# Design review: a minibinder against a putative pre-16S rRNA nuclease

Target sequence: MIPHCWEHTILPMKKERFGRVLAVDYGKKRVGLAWSDEMRLVVTPLKAFDNDETLMQRLISLIKENNVTEVVFGIPIRMSGEEGEIAEEIREFAHELSKRVPGVVVDFFDESLTSKDAETLFRAKHGRHPVGKKDKYLVDSYSAAILLEEFLRRDEDF

Starting binder sequence: QMSKEEKIRLVKNMAKRVSNYLKNGDEESAKKEFLDFKKKVSGDPEMQKMVKIAEKYLKKLALSGKFPKSFLRVLEYGNSQ

Predicted complex (target, then binder):
């Protein structure tokens, strides 16, 4: 069967990446999460995880079950170029993750946003300031979503 | 026989073309591109789902004030299915 008009719309391309991008805002107590759709157009905040001994396995499961093909970790980079203790922890965690999900691209993105920006989004959506543990998890999710929006906007230059 | 990857590429390219038309103020070409593509893929449920995601993306861009608000009417009318 001959595909109709679709054959001539296939452009000569550099290889594009497809599948969800999972953004990870890695913190000492909690990990904020968000992902894109498989076309990398729409960002959805996800429920944050506790940063405990089950984190790695839960991320691996999320990645494998949902066609995640790229993971981006927010990482704090100071103007001096010096990275602190948390940045080293993030890089070690990301390295271990990359070994467990071969074929998935693991990237880093400079965190230019603060919890204050995620709190601003929270306030805009809910009409109140975040209060208590449940709201903190939601702010973490918004922080990851903001990170992913910035990451994807960077790639829109083509 | 088209792979899912190729379907994604086609829908994403459509969304990009529509976005570019709107950025250039060419609302008529944007409408035509979107509606023609939606019709072409109406027989493929997987691509229909992808078009709905692309539509959400384009709607978000329009609501951010980057595009003429009249394009939102095209998206809303096309959602009557």
């Amino acid at each position: 069967m001959i595909p109709h008009c679709w054959e001539h719309t296939i452009l000569p391309m550099k290889k594009e990446r497809f599948g969800r991008v999972l953004a990870v805002d890695y913190g000492k107590k909690r990990v904020g999460l968000a992902w894109s759709d498989e076309m990398r157009l729409v960002v959805t905040p996800l429920k944050a995880f506790d940063n405990d001994e089950t984190l790695m396995q839960r991320l691996i499961s999320l990645i494998k079950e949902n066609n995640v093909t790229e993971v981006v970790f927010g990482i704090p980079i100071r103007m001096s170029g010096e990275e602190g203790e948390i940045a080293e922890e993030i890089r070690e965690f990301a390295h271990e993750l990359s070994k467990r999900v071969p074929g998935v691209v693991v990237d880093f993105f400079d965190e230019s946003l603060t919890s204050k920006d995620a709190e601003t989004l929270f306030r805009a959506k809910h009409g109140r300031h975040p209060v208590g543990k449940k709201d903190k998890y939601l702010v973490d999710s918004y922080s990851a979503a903001i990170l992913l929006e910035e990451f994807l906007r960077r790639d829109e230059d083509f | 026989q088209m792979s899912k990857e190729e379907k994604i590429r086609l829908v994403k390219n459509m969304a990009k073309r529509v976005s570019n038309y709107l950025k250039n103020g060419d609302e008529e070409s944007a409408k035509k591109e979107f509606l023609d593509f939606k019709k072409k893929v109406s027989g493929d449920p997987e691509m229909q789902k992808m078009v709905k995601i692309a539509e959400k993306y384009l709607k978000k861009l329009a609501l951010s004030g980057k595009f003429p608000k009249s394009f939102l009417r095209v998206l809303e009318y096309g959602n009557s299915q």

The target was a putative pre-16S rRNA nuclease from a candidate division WOR-3 bacterium. The site consisted mostly of loops: a stretch from Asp37 to Leu41 that included Met39 and led into strand residues Val42 and Val43, a patch around Phe18, and the acidic tail ending in Phe158. The 81-residue binder met it mainly through helices 1 and 3. All structures and binding outcomes here were predicted computationally, and none was measured.

## The charged contacts and the Met39 loop

Trial 1 put alanine in place of Lys4 and methionine in place of Glu5 on binder helix 1. Lys4 had formed a salt bridge with target Glu38, and Glu5 had rested on target Phe18. The predicted effect was negative. Met5 still met Phe18, but Ala4 made no lasting contact, so the lost charge pair was a plausible cost.

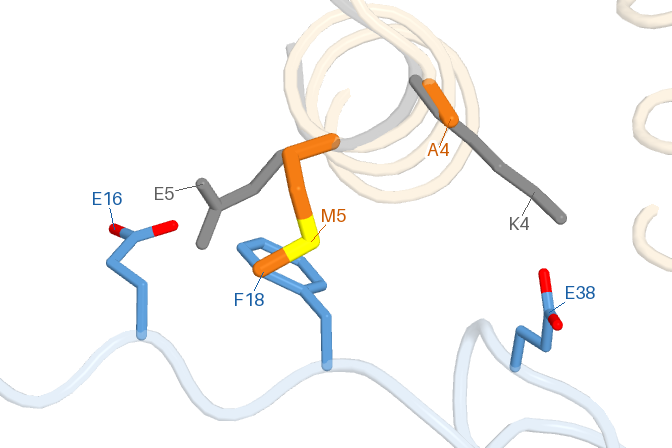
Methionine in place of Glu5 and alanine in place of Lys4, with old side chains gray, new ones orange, and target Glu16, Phe18 and Glu38 blue. Only one of the repeated predictions is pictured each time, with dashes for its possible hydrogen bonds; the discussion ignores those that don't recur across predictions.

Trial 2 introduced valine in place of Ala15, which had no steady partner, and arginine in place of Lys60, which paired with target Glu149 from helix 3. The variant scored above the parent sequence, and both edits were carried forward. In a shifted pose, Arg60 kept the salt bridge and Val15 grazed target Leu41. These small contact changes did not clearly explain the gain.

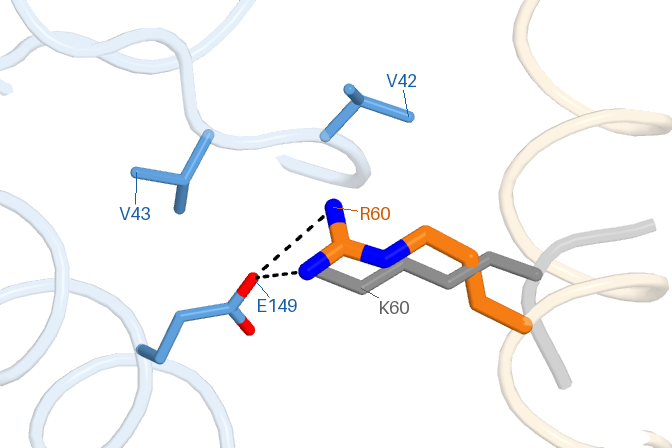
Arginine in place of Lys60, with target Val42, Val43 and Glu149.

Trial 3 tested valine in place of Ile8, which lay against target Phe18, Glu38 and Met39, and lysine in place of Ala54, which brushed target Met39 and Leu41. It scored far below the parent sequence, and no reliable pose emerged. Trimming a hydrophobic contact or forcing a long, charged side chain beside nonpolar residues could each have been responsible.

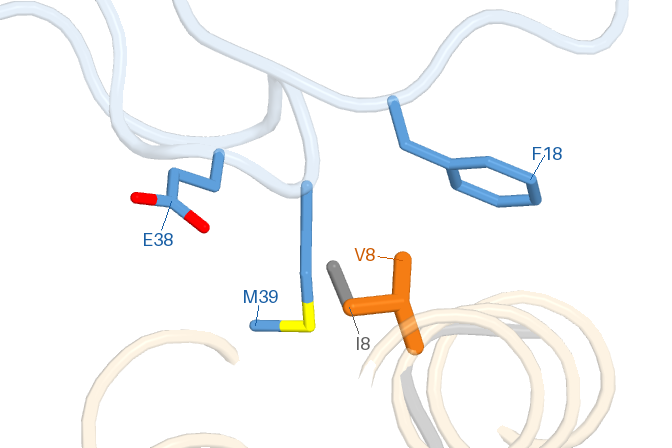
Valine in place of Ile8, laid onto the earlier pose, with target Phe18, Glu38 and Met39.

Trial 4 changed three binder residues touching target Met39, with glutamine in place of both Ile8 and Lys12 and valine in place of Met50. It also put methionine in place of Arg60, the partner of target Glu149. The variant underperformed in silico. It docked differently, with Gln8 disengaged and Gln12, Val50 and Met60 on target Val42, Leu41 and Phe18 respectively. The original side chains had probably helped set the binder's orientation.

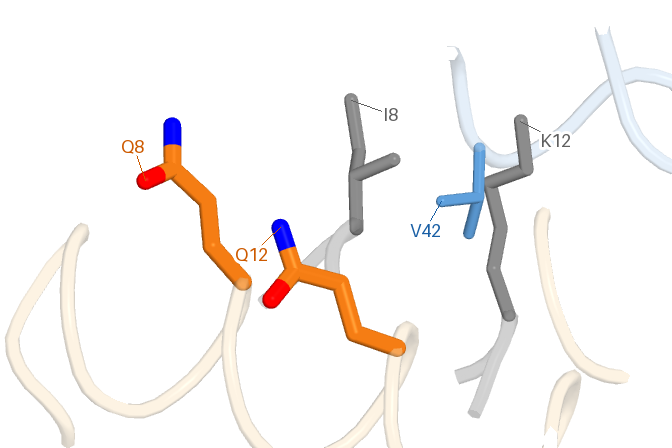
Glutamine in place of Lys12 and Ile8, with target Val42 and the old binder laid onto the new pose.

## Around Leu41 and Val42

Trial 5 placed tyrosine in place of Lys23, which skimmed target Asp157, and phenylalanine in place of Ala54, beside target Met39 and Leu41. The predicted effect was strongly negative. Tyr23 reached target Phe158 and Phe54 met Leu41, but binder Ile8 left Met39 and binder Arg60 lost its salt bridge. The added bulk may have levered the binder out of position.

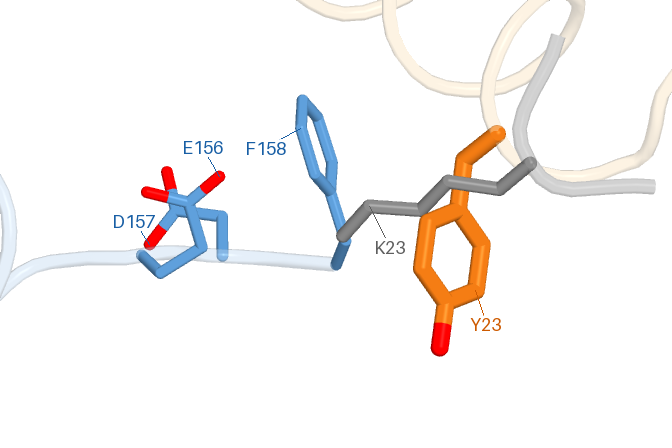
Tyrosine in place of Lys23, with target Glu156, Asp157 and Phe158.

Trial 6 used tyrosine in place of both Asn13, which had no steady contact, and Val15, which lightly touched target Leu41. It scored far below the parent sequence. Tyr13 found target Thr9 and Leu11, and Tyr15 leaned on Leu41. The new contacts did not explain the loss, though accommodating two rings may have caused the accompanying shift in pose.

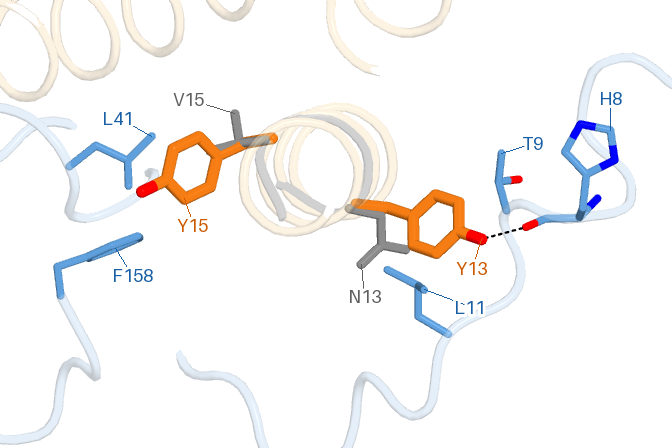
Tyrosine in place of Asn13 and Val15, with target Thr9, Leu11 and Leu41 and the old binder laid onto the new pose.

Trial 7 had arginine in place of Val15, near target Leu41, and glutamine in place of Tyr57, which covered Leu41 and hydrogen-bonded to target Glu156. It underperformed badly in silico. Both new residues made polar contacts with Glu156, and Gln57 still touched Leu41 and bonded to its backbone. These bonds perhaps failed to repay the loss of nonpolar surface.

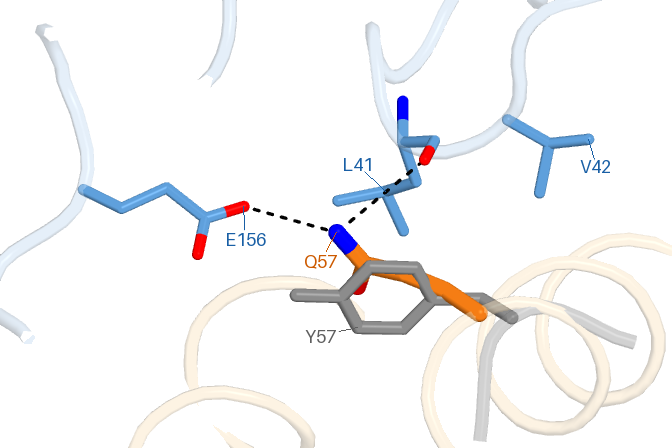
Glutamine in place of Tyr57, with target Leu41, Val42 and Glu156.

Trial 8 combined leucine in place of Val11, which touched target Met39, with glycine in place of Ile53, which spanned target Asp37, Met39 and Val42. The predicted effect was strongly negative, and the binder could not be placed with confidence. Glycine removed a packing side chain and may have loosened helix 3, while leucine may have crowded Met39.

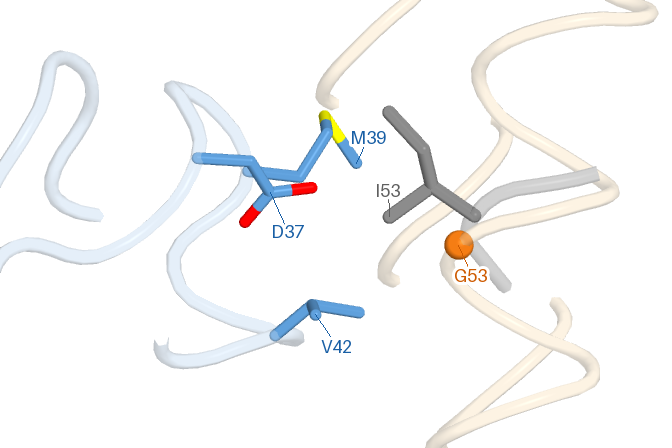
Glycine in place of Ile53, with target Asp37, Met39 and Val42.

Trial 9 put serine in place of Lys4, proline in place of Val15, tyrosine in place of Lys23 and lysine in place of Leu61. Lys4 had paired with target Glu38, Val15 and Lys23 had grazed target Leu41 and Asp157, and Leu61 had no steady partner. The variant scored below the parent sequence. Lys61 gained a salt bridge to target Glu156, but the Glu38 pair vanished, and proline probably strained helix 1.

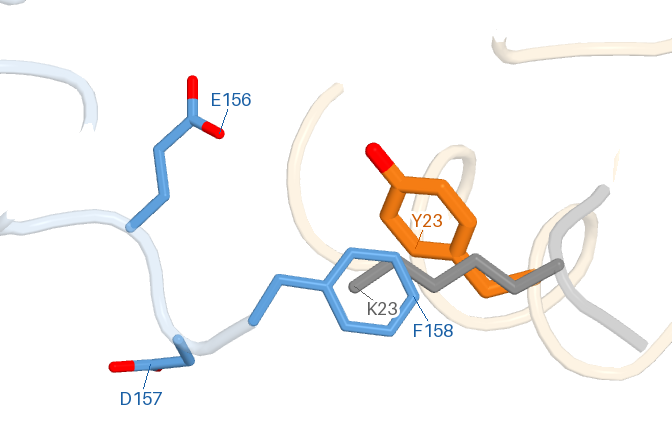
Tyrosine in place of Lys23, alongside target Glu156, Asp157 and Phe158.

Trial 10 repeated tyrosine in place of Lys23, near target Asp157, and added arginine in place of Ile53, isoleucine in place of Tyr57 and phenylalanine in place of the unengaged Leu61. Ile53 and Tyr57 had together covered target Met39, Leu41 and Val42. The design scored far below the parent sequence and yielded no dependable pose. A charge against that hydrophobic patch was one possible cause among several.

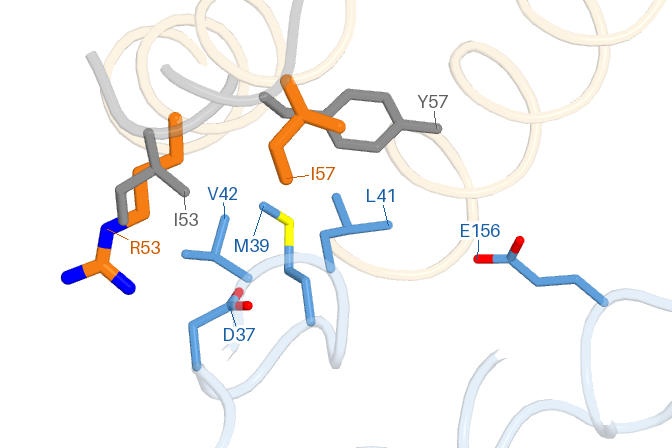
Isoleucine in place of Tyr57 and arginine in place of Ile53, with target Asp37, Met39, Leu41, Val42 and Glu156.

## Between Leu41 and the C-terminal tail

Trial 11 tested glutamate in place of Val11, a contact of target Met39, and phenylalanine in place of Tyr57, which touched target Leu41 and Glu156. The predicted effect was strongly negative. Glu11 stayed against Met39, while Phe57 gave up the hydrogen bond and lay on Leu41 and target Phe158. Burying a carboxylate beside methionine was likely costly.

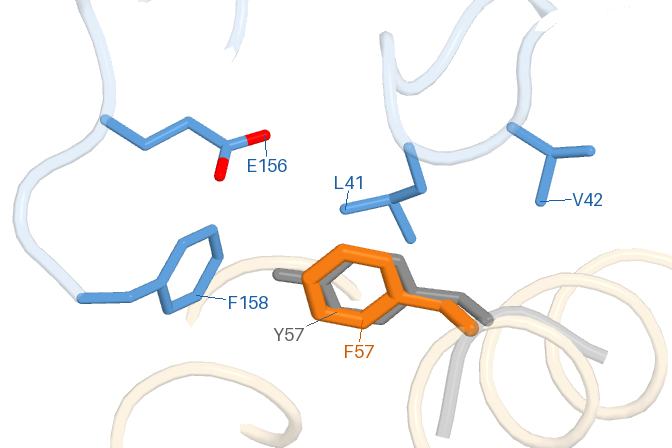
Phenylalanine in place of Tyr57, with target Leu41, Val42, Glu156 and Phe158.

Trial 12 again put phenylalanine in place of Tyr57, now with glutamate in place of Lys56, which rested on target Val42. It outperformed the parent sequence in silico, and both edits were kept. Glu56 stayed on Val42, and binder Phe57, Val15 and Lys16 gathered around target Phe158. Binder Lys12 paired with target Glu156, while binder Arg60 lost target Glu149. Better enclosure of Phe158 may have supplied the gain, and the comparison pointed to Glu11 as the liability in trial 11.

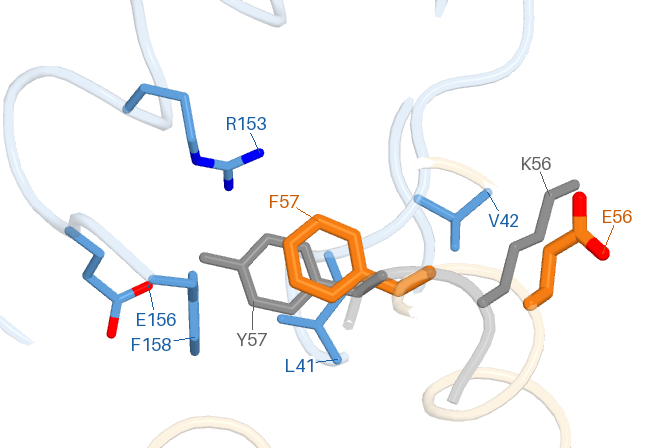
Phenylalanine in place of Tyr57 and glutamate in place of Lys56, with target Leu41, Val42, Glu156 and Phe158.

Trial 13 introduced histidine in place of Phe57, which linked target Leu41 and Phe158, and glutamine in place of Arg60, by then hydrogen-bonded to the backbone of target Val43. The variant scored below the parent sequence. His57 held Leu41 and bonded to its backbone but missed Phe158, and Gln60 only brushed target Val42. Either the more polar ring or the lost Val43 bond could have mattered.

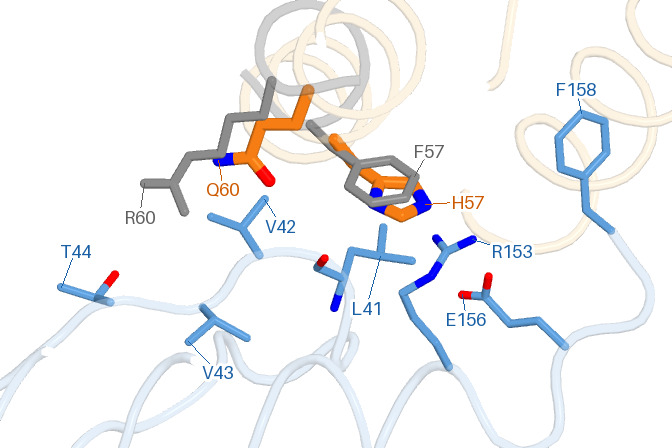
Histidine in place of Phe57 and glutamine in place of Arg60, with target Leu41, Val42, Val43 and Phe158.

Trial 14 had asparagine in place of Gln1, leucine in place of Val15, lysine in place of Ser19 and phenylalanine in place of Met50. Gln1 had been free, Val15 and Ser19 had contacted target Phe158, and Met50 had touched target Met39. The predicted effect was negative. Lys19 and Phe50 kept those neighbours, but Leu15 turned to target Leu41 and several polar links to the tail disappeared, suggesting a poorer fit for the larger side chains.

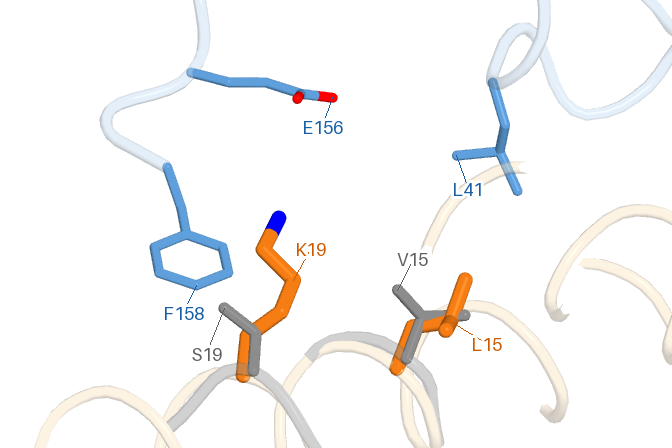
Leucine in place of Val15 and lysine in place of Ser19, with target Leu41, Glu156 and Phe158 and the old binder laid onto the new pose.

Trial 15 put arginine in place of Lys16 and alanine in place of Ser19, both contacts of target Phe158. It added leucine in place of Phe34, off the interface on helix 2, and valine in place of Ile53, on target Asp37, Met39 and Val42. The variant scored above the parent sequence and replaced it. Val53 kept its partners, Arg16 and Ala19 lay against Phe158, and Arg16 formed salt bridges with target Glu16 and Glu156, the latter released by binder Lys12. This bridging offered a plausible explanation, although no edit was isolated.

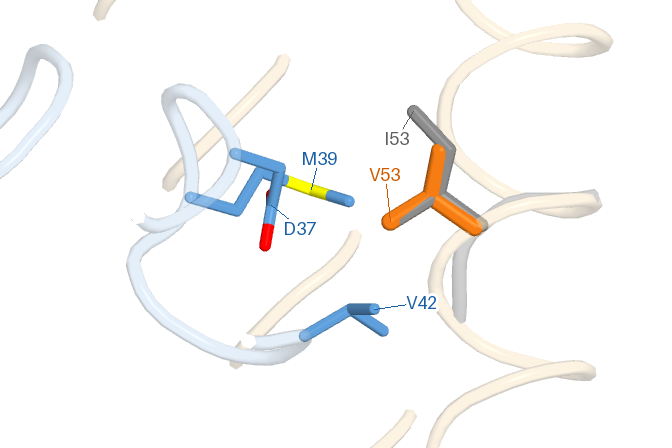
Valine in place of Ile53, with target Asp37, Met39 and Val42 and the old binder laid onto the new pose.

## The Glu16 and Phe18 side

Trial 16 used arginine in place of Lys12, which paired with target Glu16 and bonded to the backbone of target Met39, and tyrosine in place of Ala54, close to Met39 and target Leu41. It underperformed severely in silico, leaving no trustworthy pose. The result fitted a lack of room at position 54, though arginine might also have disrupted the lysine's bonding geometry.

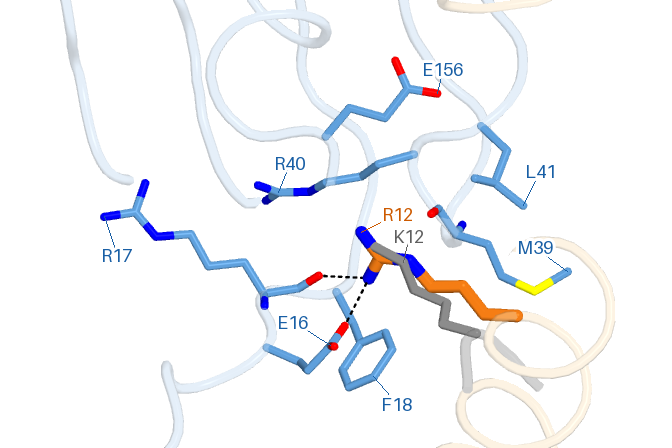
Arginine in place of Lys12, with target Glu16, Phe18, Met39, Leu41 and Glu156.

Trial 17 tried asparagine in place of Glu5, on target Phe18, and glutamate in place of Leu61, which grazed target Phe158. The predicted effect was roughly neutral, and the parent sequence was retained. Asn5 still met Phe18 and Glu61 only skimmed target Arg153, suggesting some tolerance at both positions.

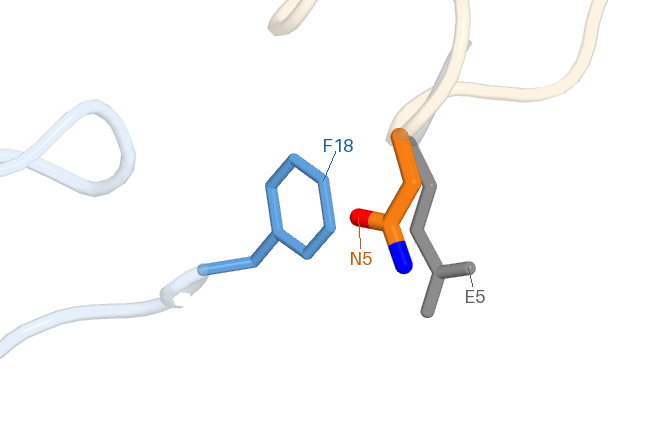
Asparagine in place of Glu5, with target Phe18.

Trial 18 put phenylalanine in place of Arg9, in slight contact with target Glu16, and leucine in place of Ala54, beside target Met39 and Leu41. It scored far below the parent sequence. Phe9 spread across target Thr9, Ile10, Pro12, Met13 and Glu16, but Leu54 gained no packing and binder Arg16 left target Phe158. Either the new patch or bulk at position 54 may have disturbed the fit.

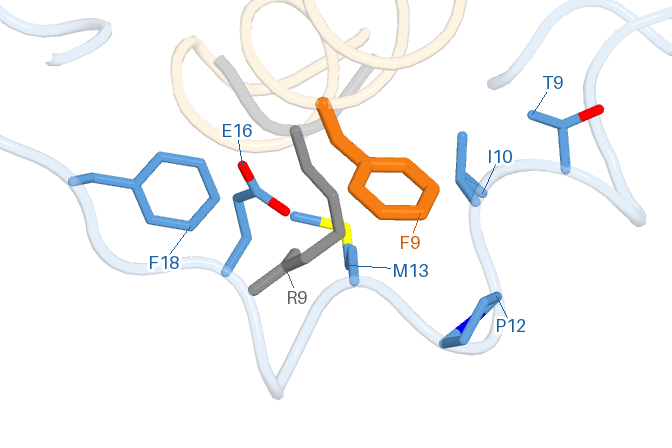
Phenylalanine in place of Arg9, with target Thr9, Ile10, Pro12, Met13 and Glu16.

## The interface as a whole

The best design came from trial 15 and included the edits of trials 2 and 12. It scored far above the starting binder, with a confidently predicted interface.

Final binder sequence: QMSKEEKIRLVKNMVRRVANYLKNGDEESAKKELLDFKKKVSGDPEMQKMVKVAEEFLKRLALSGKFPKSFLRVLEYGNSQ

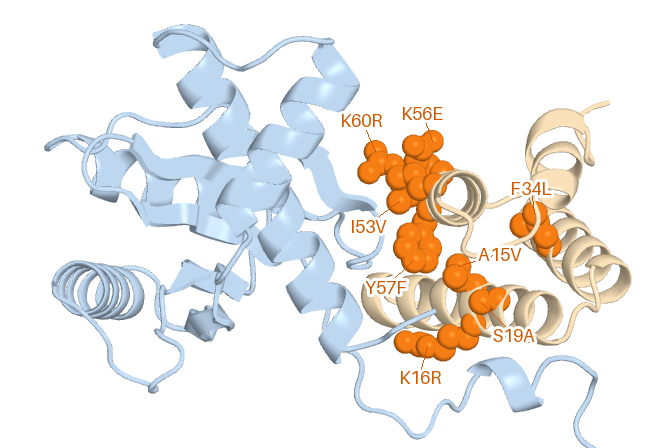
The final complex, with the target pale blue, the binder pale orange and side chains that differ from the start as orange spheres.

The predictions favored two hydrophobic clusters. Binder Ile8, Val11, Met50 and Val53 surrounded target Met39, while binder Val15, Ala19 and Phe57 met target Phe158, with the Phe57 ring also covering target Leu41. Around them, basic binder residues matched acidic target ones: Lys4 with Glu38, Lys12 with Glu16, Arg16 with Glu16 and Glu156, and Lys66 with Asp157. Binder Arg60 held the backbone of target Val43.

Because edits always came in groups, the cautions remained inferences. The most consistent was to keep binder position 54 small, since lysine, phenylalanine, tyrosine and leucine each accompanied a large predicted loss. The predictions also favored isoleucine at 8, valine at 15 and a largely nonpolar aromatic ring at 57. They disfavored charge at 11 or 53, glycine or proline within the contact helices, and extra contacts gained at the expense of the fit around target Met39 and Phe158.